Variants of a minibinder against a CopG family ribbon-helix-helix protein

The target was a bacterial ribbon-helix-helix protein of the CopG family.

Target sequence: MTAKRKVSVSLDEDLVAELEAADEALSGQVNEAIRAEVERRRRNRLLTGMLDSLDAEYGPVDEALVAKYTELL

Starting binder sequence: SNPVDVNDILNLLDKLAGLSGSSEFKEYVEKAKYYVKKQRNQIILRRLFRALQKFLAMVAAGDESEAAKNLKTLIIRDLLQIIKFGKIKEAQ

Structure prediction before any mutation:
């Protein structure tokens, strides 16, 4: 069970209204939305530090060349 | 967000080359700079810029962690991809 800390925030009224229309508790919906965003940010940092988009667009580079120039640096 | 200024990347690449005593590495960096000037994809340029900034800051701090090692390899891989793409475009 994850410990929770009470916090005070201001949210846009249209967003609150949409959340309140759902058949789920508001605090739970907000907590899961924040969790998803924090996990998205962590994942995006890993992806921007990796070559996935370049590999998908241009195909993989020669790993021997990667090792060679990495060693020369 | 603001577009990356290619000249800022070129300056960081000069600093990167200055870390190596290898003339072959310096020549590789000059080749990479040529194709970086031709690259128009801001996602690619922004990723390279941020990786270079972070890596050079880690070097300045004496940070030889696994994170610094992985970032070094990532930068080399990004530059090789930019060169590869640039050569493909020249052949078309």
């Amino acid at each position: 069970m994850t410990a929770k800390r009470k916090v005070s925030v201001s949210l846009d009224e249209d967003l609150v209204a949409e959340l309140e229309a759902a058949d789920e508790a508001l605090s739970g919906q907000v907590n899961e939305a924040i969790r998803a965003e924090v996990e998205r940010r962590r994942r995006n940092r890993l992806l921007t530090g990796m070559l996935d988009s370049l590999d998908a667009e241009y195909g993989p580079v020669d790993e021997a060349l990667v090792a060679k120039y990495t060693e020369l640096l | 967000s603001n577009p990356v200024d290619v000249n800022d990347i070129l300056n960081l690449l000069d600093k990167l080359a200055g870390l190596s005593g290898s003339s072959e590495f310096k020549e590789y960096v000059e080749k990479a700079k040529y194709y970086v000037k031709k690259q128009r994809n801001q996602i690619i340029l922004r990723r390279l810029f941020r990786a270079l900034q972070k890596f050079l800051a880690m070097v300045a701090a004496g940070d030889e962690s696994e994170a610094a090692k992985n970032l070094k390899t990532l930068i080399i891989r990004d530059l090789l991809q930019i060169i590869k793409f640039g050569k493909i475009k020249e052949a078309q």

All structures and effects described here are a model's predictions, plausible but untested by experiment.

Trial 1. The swap Gln39Arg placed a positive charge in a binder loop, where the glutamine had no stable contact with the target. The variant scored level with the parent sequence, the best design so far, and was not kept. It could not be placed reliably on the target, so the arginine's contacts were unknown.

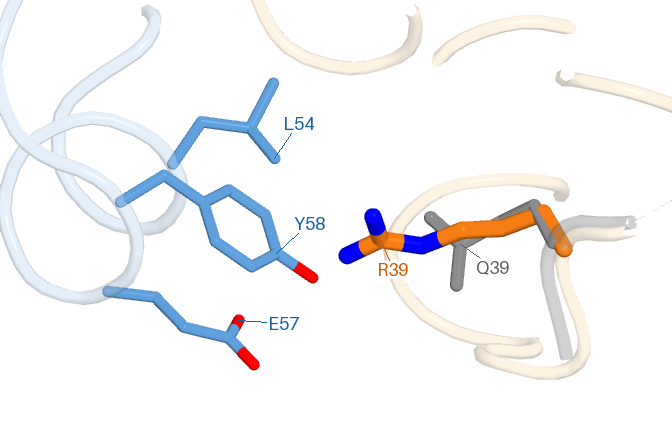
Gln39Arg, overlaid on the parent's pose near target Leu54, Glu57 and Tyr58, with the old side chain gray, the new one orange and target residues blue. The close-ups each come from a single predicted structure, whose polar contacts are dashed; a bond that most other predictions lack is treated as absent in the text.

Trial 2. Leu74Phe put an aromatic ring in binder helix 4, replacing a leucine that made no consistent target contact in the starting model. Performance in silico was essentially unchanged, and leucine stayed. The variant's binding pose was too uncertain to show what the ring touched.

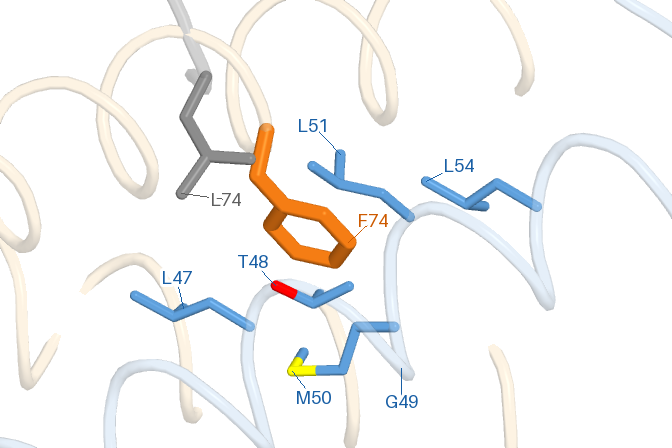
Leu74Phe, with target Leu47, Met50, Leu51 and Leu54.

Trial 3. Leu74Tyr replaced the same unengaged leucine with a ring bearing a hydroxyl group. This swap was expected neither to help nor to hurt, and was set aside. Again no dependable pose emerged to show how the larger side chain was accommodated.

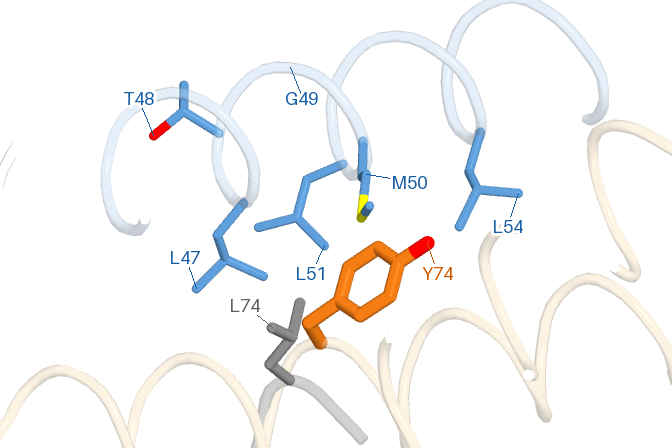
Leu74Tyr, with target Leu47, Met50, Leu51 and Leu54.

Trial 4. Arg77Glu reversed a charge in binder helix 4, where the arginine formed a salt bridge with target Glu63 and rested against target Val66. The variant scored below the parent sequence and was dropped. Its pose was unresolved, but a glutamate facing target Glu63 would plausibly turn attraction into repulsion.

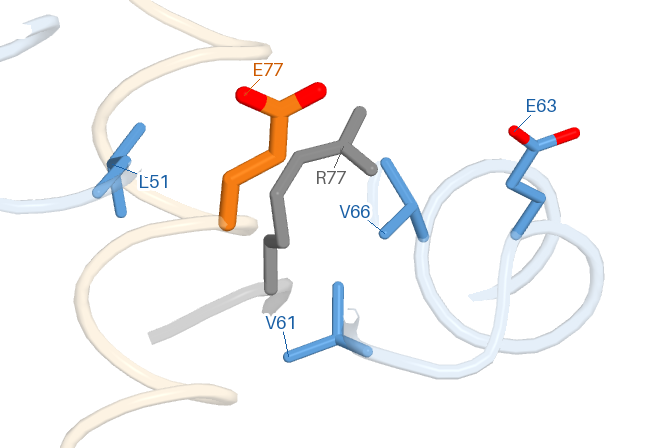
Arg77Glu, with target Leu51, Val61, Glu63 and Val66.

Trial 5. Lys84Gln removed a charge from binder helix 4, where the lysine donated a hydrogen bond to the backbone of target Pro60. The two designs performed about equally, and lysine was retained. The glutamine bonded to the backbone of both target Tyr58 and Pro60. Elsewhere, binder Gln39, Ala51 and Leu74 gained contacts, while binder Leu80 lost touch with target Val61. A neutral hydrogen-bond donor apparently served this stretch of backbone as well as a charged one.

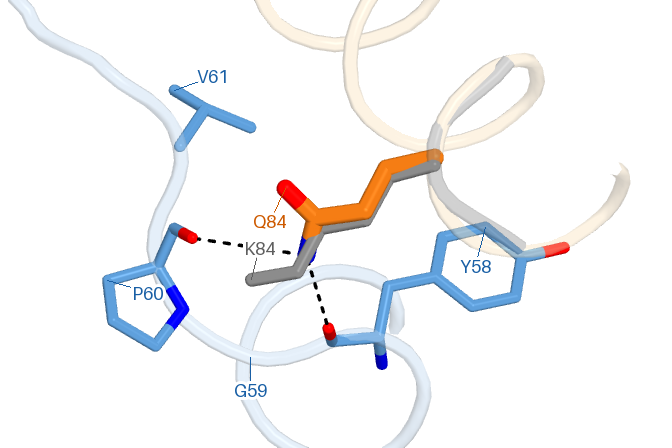
Lys84Gln, with target Tyr58, Gly59, Pro60 and Val61.

Trial 6. Thr73Val exchanged a hydroxyl for a methyl group in binder helix 4, where the threonine only grazed target Val66 and Thr70. The swap made no appreciable difference and was not adopted. Valine brushed the same residues, probably too lightly for its greater hydrophobicity to matter.

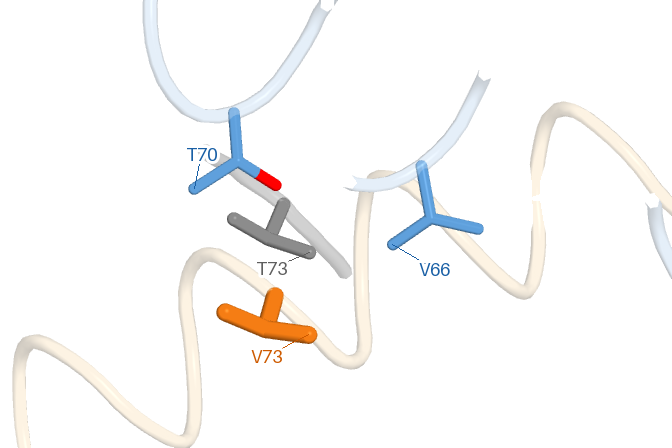
Thr73Val, with target Val66 and Thr70.

Trial 7. Arg50Glu reversed a charge in binder helix 3, where the arginine had no regular partner on the target. The variant outperformed the parent sequence in silico and took its place. Glu50 formed a salt bridge with target Arg43, and binder Ile43, Arg46 and Arg77 gained packing against target Leu47, Arg43 and Val61, respectively. An acidic side chain likely suited this arginine-rich part of the target helix better than another positive charge.

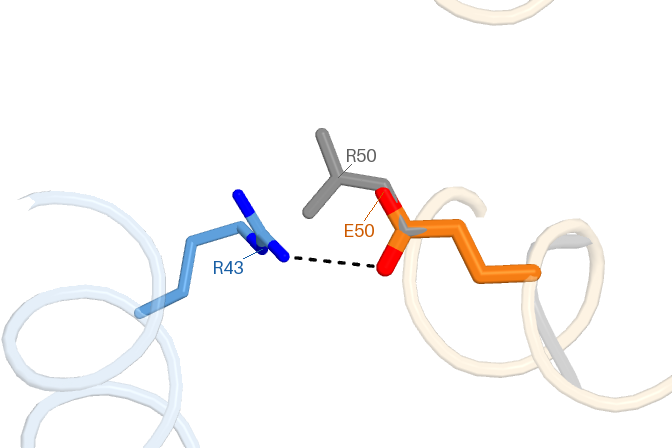
Arg50Glu near target Arg43, with the earlier binder overlaid on the new pose.

Trial 8. Tyr28Phe removed the hydroxyl from a ring in binder helix 2 that lay against target Tyr69. The result matched the parent sequence, which kept its tyrosine. Phenylalanine preserved the packing, suggesting that the ring mattered more than the hydroxyl. The salt bridge from binder Glu50 to target Arg43 disappeared from this model at no evident cost.

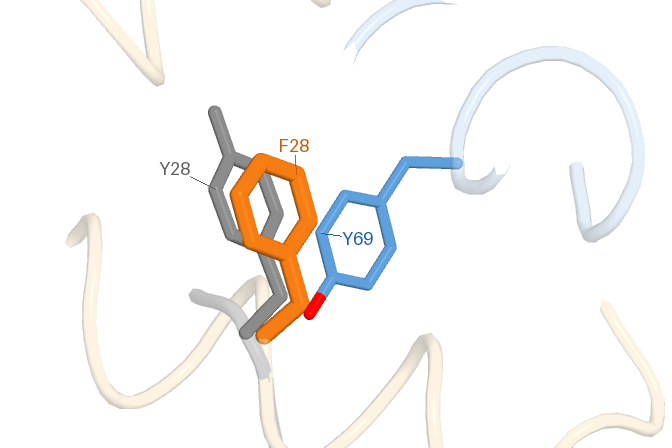
Tyr28Phe, with target Tyr69.

Trial 9. Phe85Ile put a smaller, branched side chain in binder helix 4, where the phenylalanine touched target Leu54 and Tyr58. The swap was expected to help and was carried forward alongside Glu50. Ile85 packed against target Leu54, and binder Lys84 gained a salt bridge to target Asp55 while losing a hydrogen bond to the backbone of target Tyr58. Binder Arg77 and Leu80 also lost packing against target Val61 and Tyr69, respectively. Isoleucine may have fitted the hydrophobic surface more easily, although these mixed changes gave no clear explanation.

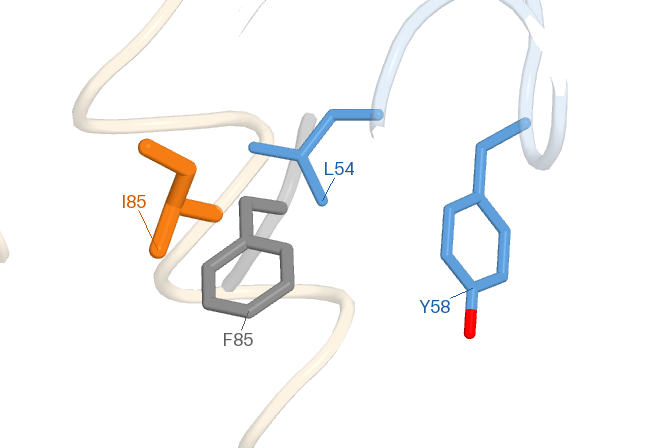
Phe85Ile, with target Leu54 and Tyr58.

Trial 10. Gln92Trp added a bulky aromatic group at the binder's C terminus, where the glutamine lightly brushed target Tyr58. This variant underperformed in silico and was discarded. The tryptophan found no lasting contact, and binder Arg46 and Glu50 lost their interactions with target Arg43. The cause was unclear, since the same Glu50 salt bridge had been lost without penalty in trial 8.

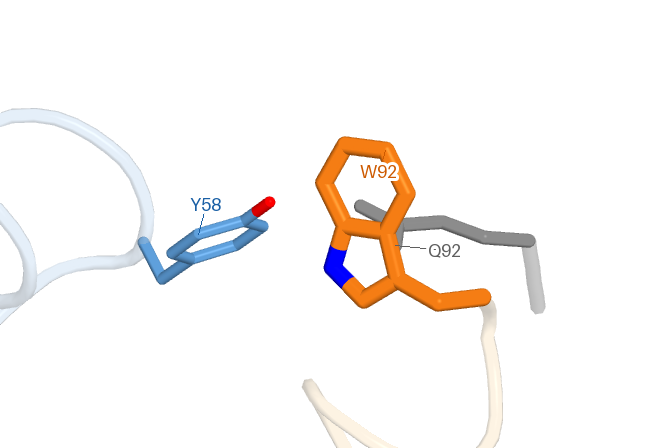
Gln92Trp, with target Tyr58.

Trial 11. Lys54Asp reversed the charge of a lysine in binder helix 3, one turn from Glu50, that had no steady hold on the target. The variant scored far above the parent sequence and replaced it. Asp54 formed a salt bridge with target Arg43 and lay against target Arg40. Binder Glu24, Ile44 and Arg47 gained packing against target Lys68, Leu54 and Leu46, respectively, while binder Ile43 lost its contacts along the target helix. The likely benefit was a negative charge in place of a positive one beside the target's arginines.

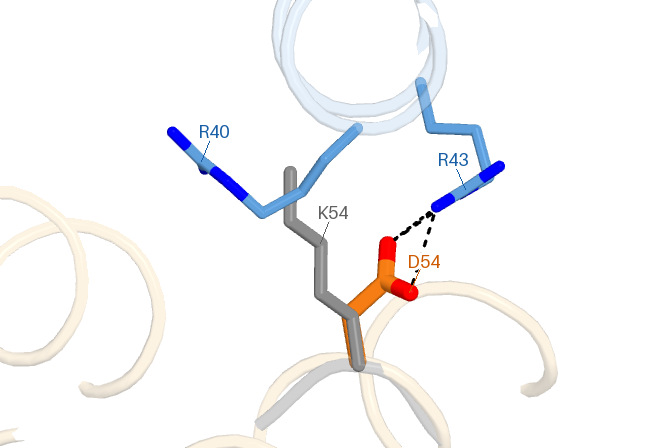
Lys54Asp near target Arg40 and Arg43, with the earlier binder overlaid on the new pose.

Trial 12. Ile44Val shortened a side chain in binder helix 3 that nestled against target Met50 and Leu54. The swap was expected to hurt severely, and isoleucine stayed. Valine no longer reached target Met50 and only skimmed Leu54, suggesting that this hydrophobic contact depended on the isoleucine's extra carbon.

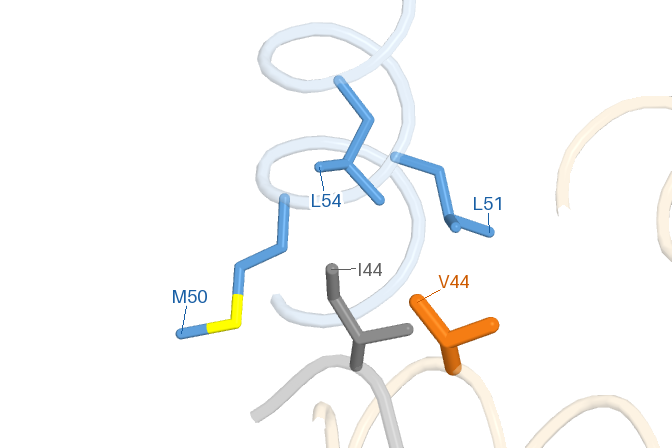
Ile44Val, with target Met50, Leu51 and Leu54.

Trial 13. Leu74Glu introduced a charge into binder helix 4, where the leucine now sat against target Leu47 and Leu51. Scoring far below the parent sequence, the variant was rejected. Glutamate made no stable target contact, and the packing gained by binder Glu24, Ile44 and Arg47 in trial 11 was lost, although binder Ser20 and Ile43 picked up contacts. A carboxylate was probably costly to bury against leucines, consistent with the tolerance of uncharged rings here in the starting design.

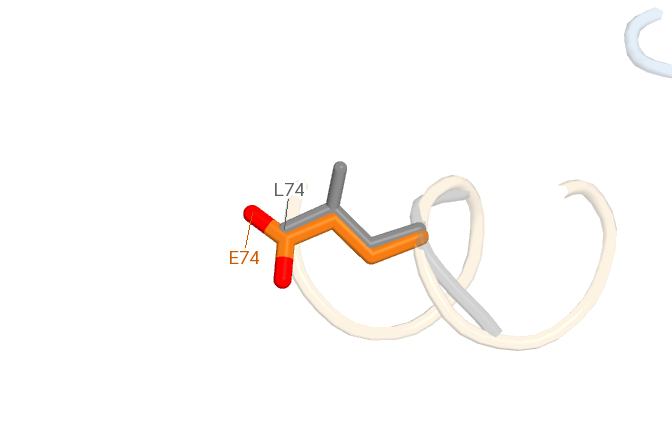
Leu74Glu, with the earlier binder overlaid on the new pose and no target residue near enough to draw.

Trial 14. Arg77Leu put a nonpolar residue in binder helix 4, in place of the arginine that paired with target Glu63 and touched target Val66. The variant scored on a par with the parent sequence and was not kept. Leucine packed against target Leu51 instead, and binder Gln81 lost a hydrogen bond to target Asp55. The salt bridge thus appeared replaceable, perhaps because the new packing compensated, and the penalty in trial 4 more likely reflected the negative charge.

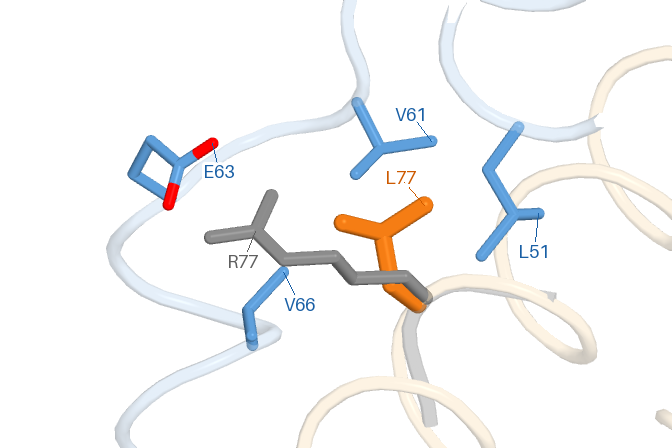
Arg77Leu, with target Leu51, Val61, Glu63 and Val66.

Trial 15. Glu50Asn placed a shorter, neutral side chain in binder helix 3, where the glutamate now leaned on target Arg43 without a salt bridge. The variant underperformed by a wide margin in silico, so glutamate remained. Asparagine lost the contact with target Arg43 and made only glancing contact with target Leu47. Negative charge near the target's arginines probably mattered even without a direct bridge, though this swap did not separate charge from reach.

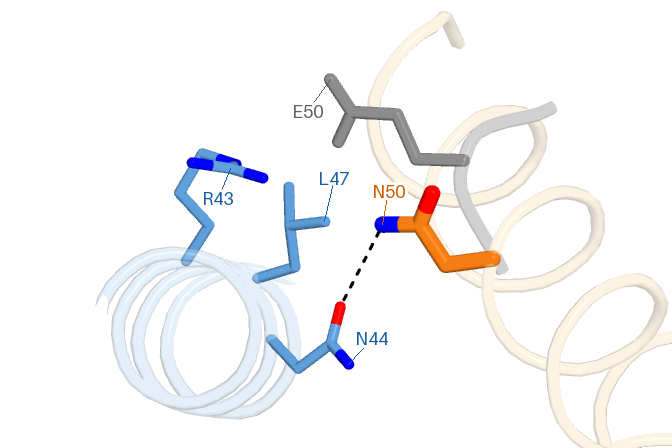
Glu50Asn, with target Arg43, Asn44 and Leu47.

Trial 16. Asp78Leu replaced an acidic residue in binder helix 4 that touched target Leu51. The expected effect was neutral, and the swap was not adopted. Leucine reached target Met50 as well as Leu51, and binder Arg77 also met target Leu51. However, binder Ile85 and Ile88 lost packing against target Leu54 and Tyr58, respectively, which may have offset the gain.

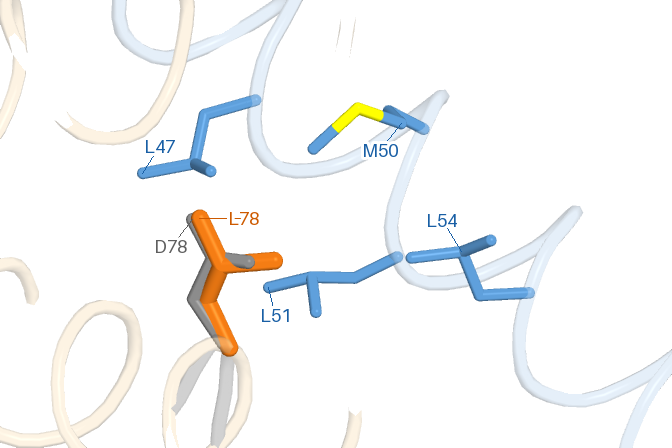
Asp78Leu, with target Leu47, Met50, Leu51 and Leu54.

Trial 17. Ala67Ser added a hydroxyl in binder helix 4, where the alanine scarcely reached target Arg40. The variant scored about the same, leaving the parent sequence in place. Serine's contact with target Arg40 was equally faint, suggesting a peripheral position that accepted either small residue.

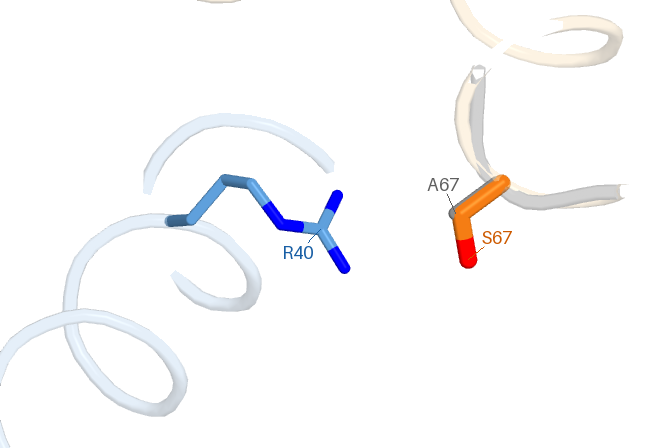
Ala67Ser, with target Arg40.

The best design overall was the variant from trial 11, which combined Arg50Glu, Lys54Asp and Phe85Ile and scored far above the starting binder.

Final binder sequence: SNPVDVNDILNLLDKLAGLSGSSEFKEYVEKAKYYVKKQRNQIILRRLFEALQDFLAMVAAGDESEAAKNLKTLIIRDLLQIIKIGKIKEAQ

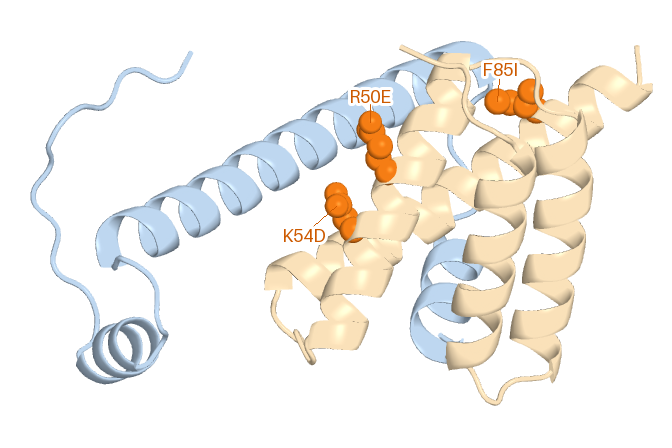
The final complex, with the target pale blue, the binder pale orange and the side chains changed by Arg50Glu, Lys54Asp and Phe85Ile as orange spheres.

The predictions favored acidic side chains at binder positions 50 and 54, facing the basic patch formed by target Arg40 and Arg43. They also favored hydrophobic side chains of sufficient reach along target Leu47, Met50, Leu51 and Leu54, supplied by binder Ile44 and Leu74. At binder position 85, beside target Leu54 and Tyr58, isoleucine was preferred to phenylalanine.

In the confidently modelled final complex, binder Leu16, Leu19, Phe25 and Phe55 gathered around target Leu73, and binder Tyr28, Ile76 and Leu80 met target Tyr69. Binder Glu24 paired with target Lys68, while binder Gln81 and Lys84 bonded to the target backbone around Gly59. Of these positions, only 28 and 84 were varied, and an aromatic ring and a hydrogen-bond donor, respectively, appeared sufficient.

The predictions argued against positive charge at binder positions 50 and 54, a short neutral residue at 50, negative charge at 74 or 77, a shorter side chain at 44 and tryptophan at the C terminus. Extra hydrophobicity at binder positions 73, 77 or 78 was tolerated but offered no expected advantage.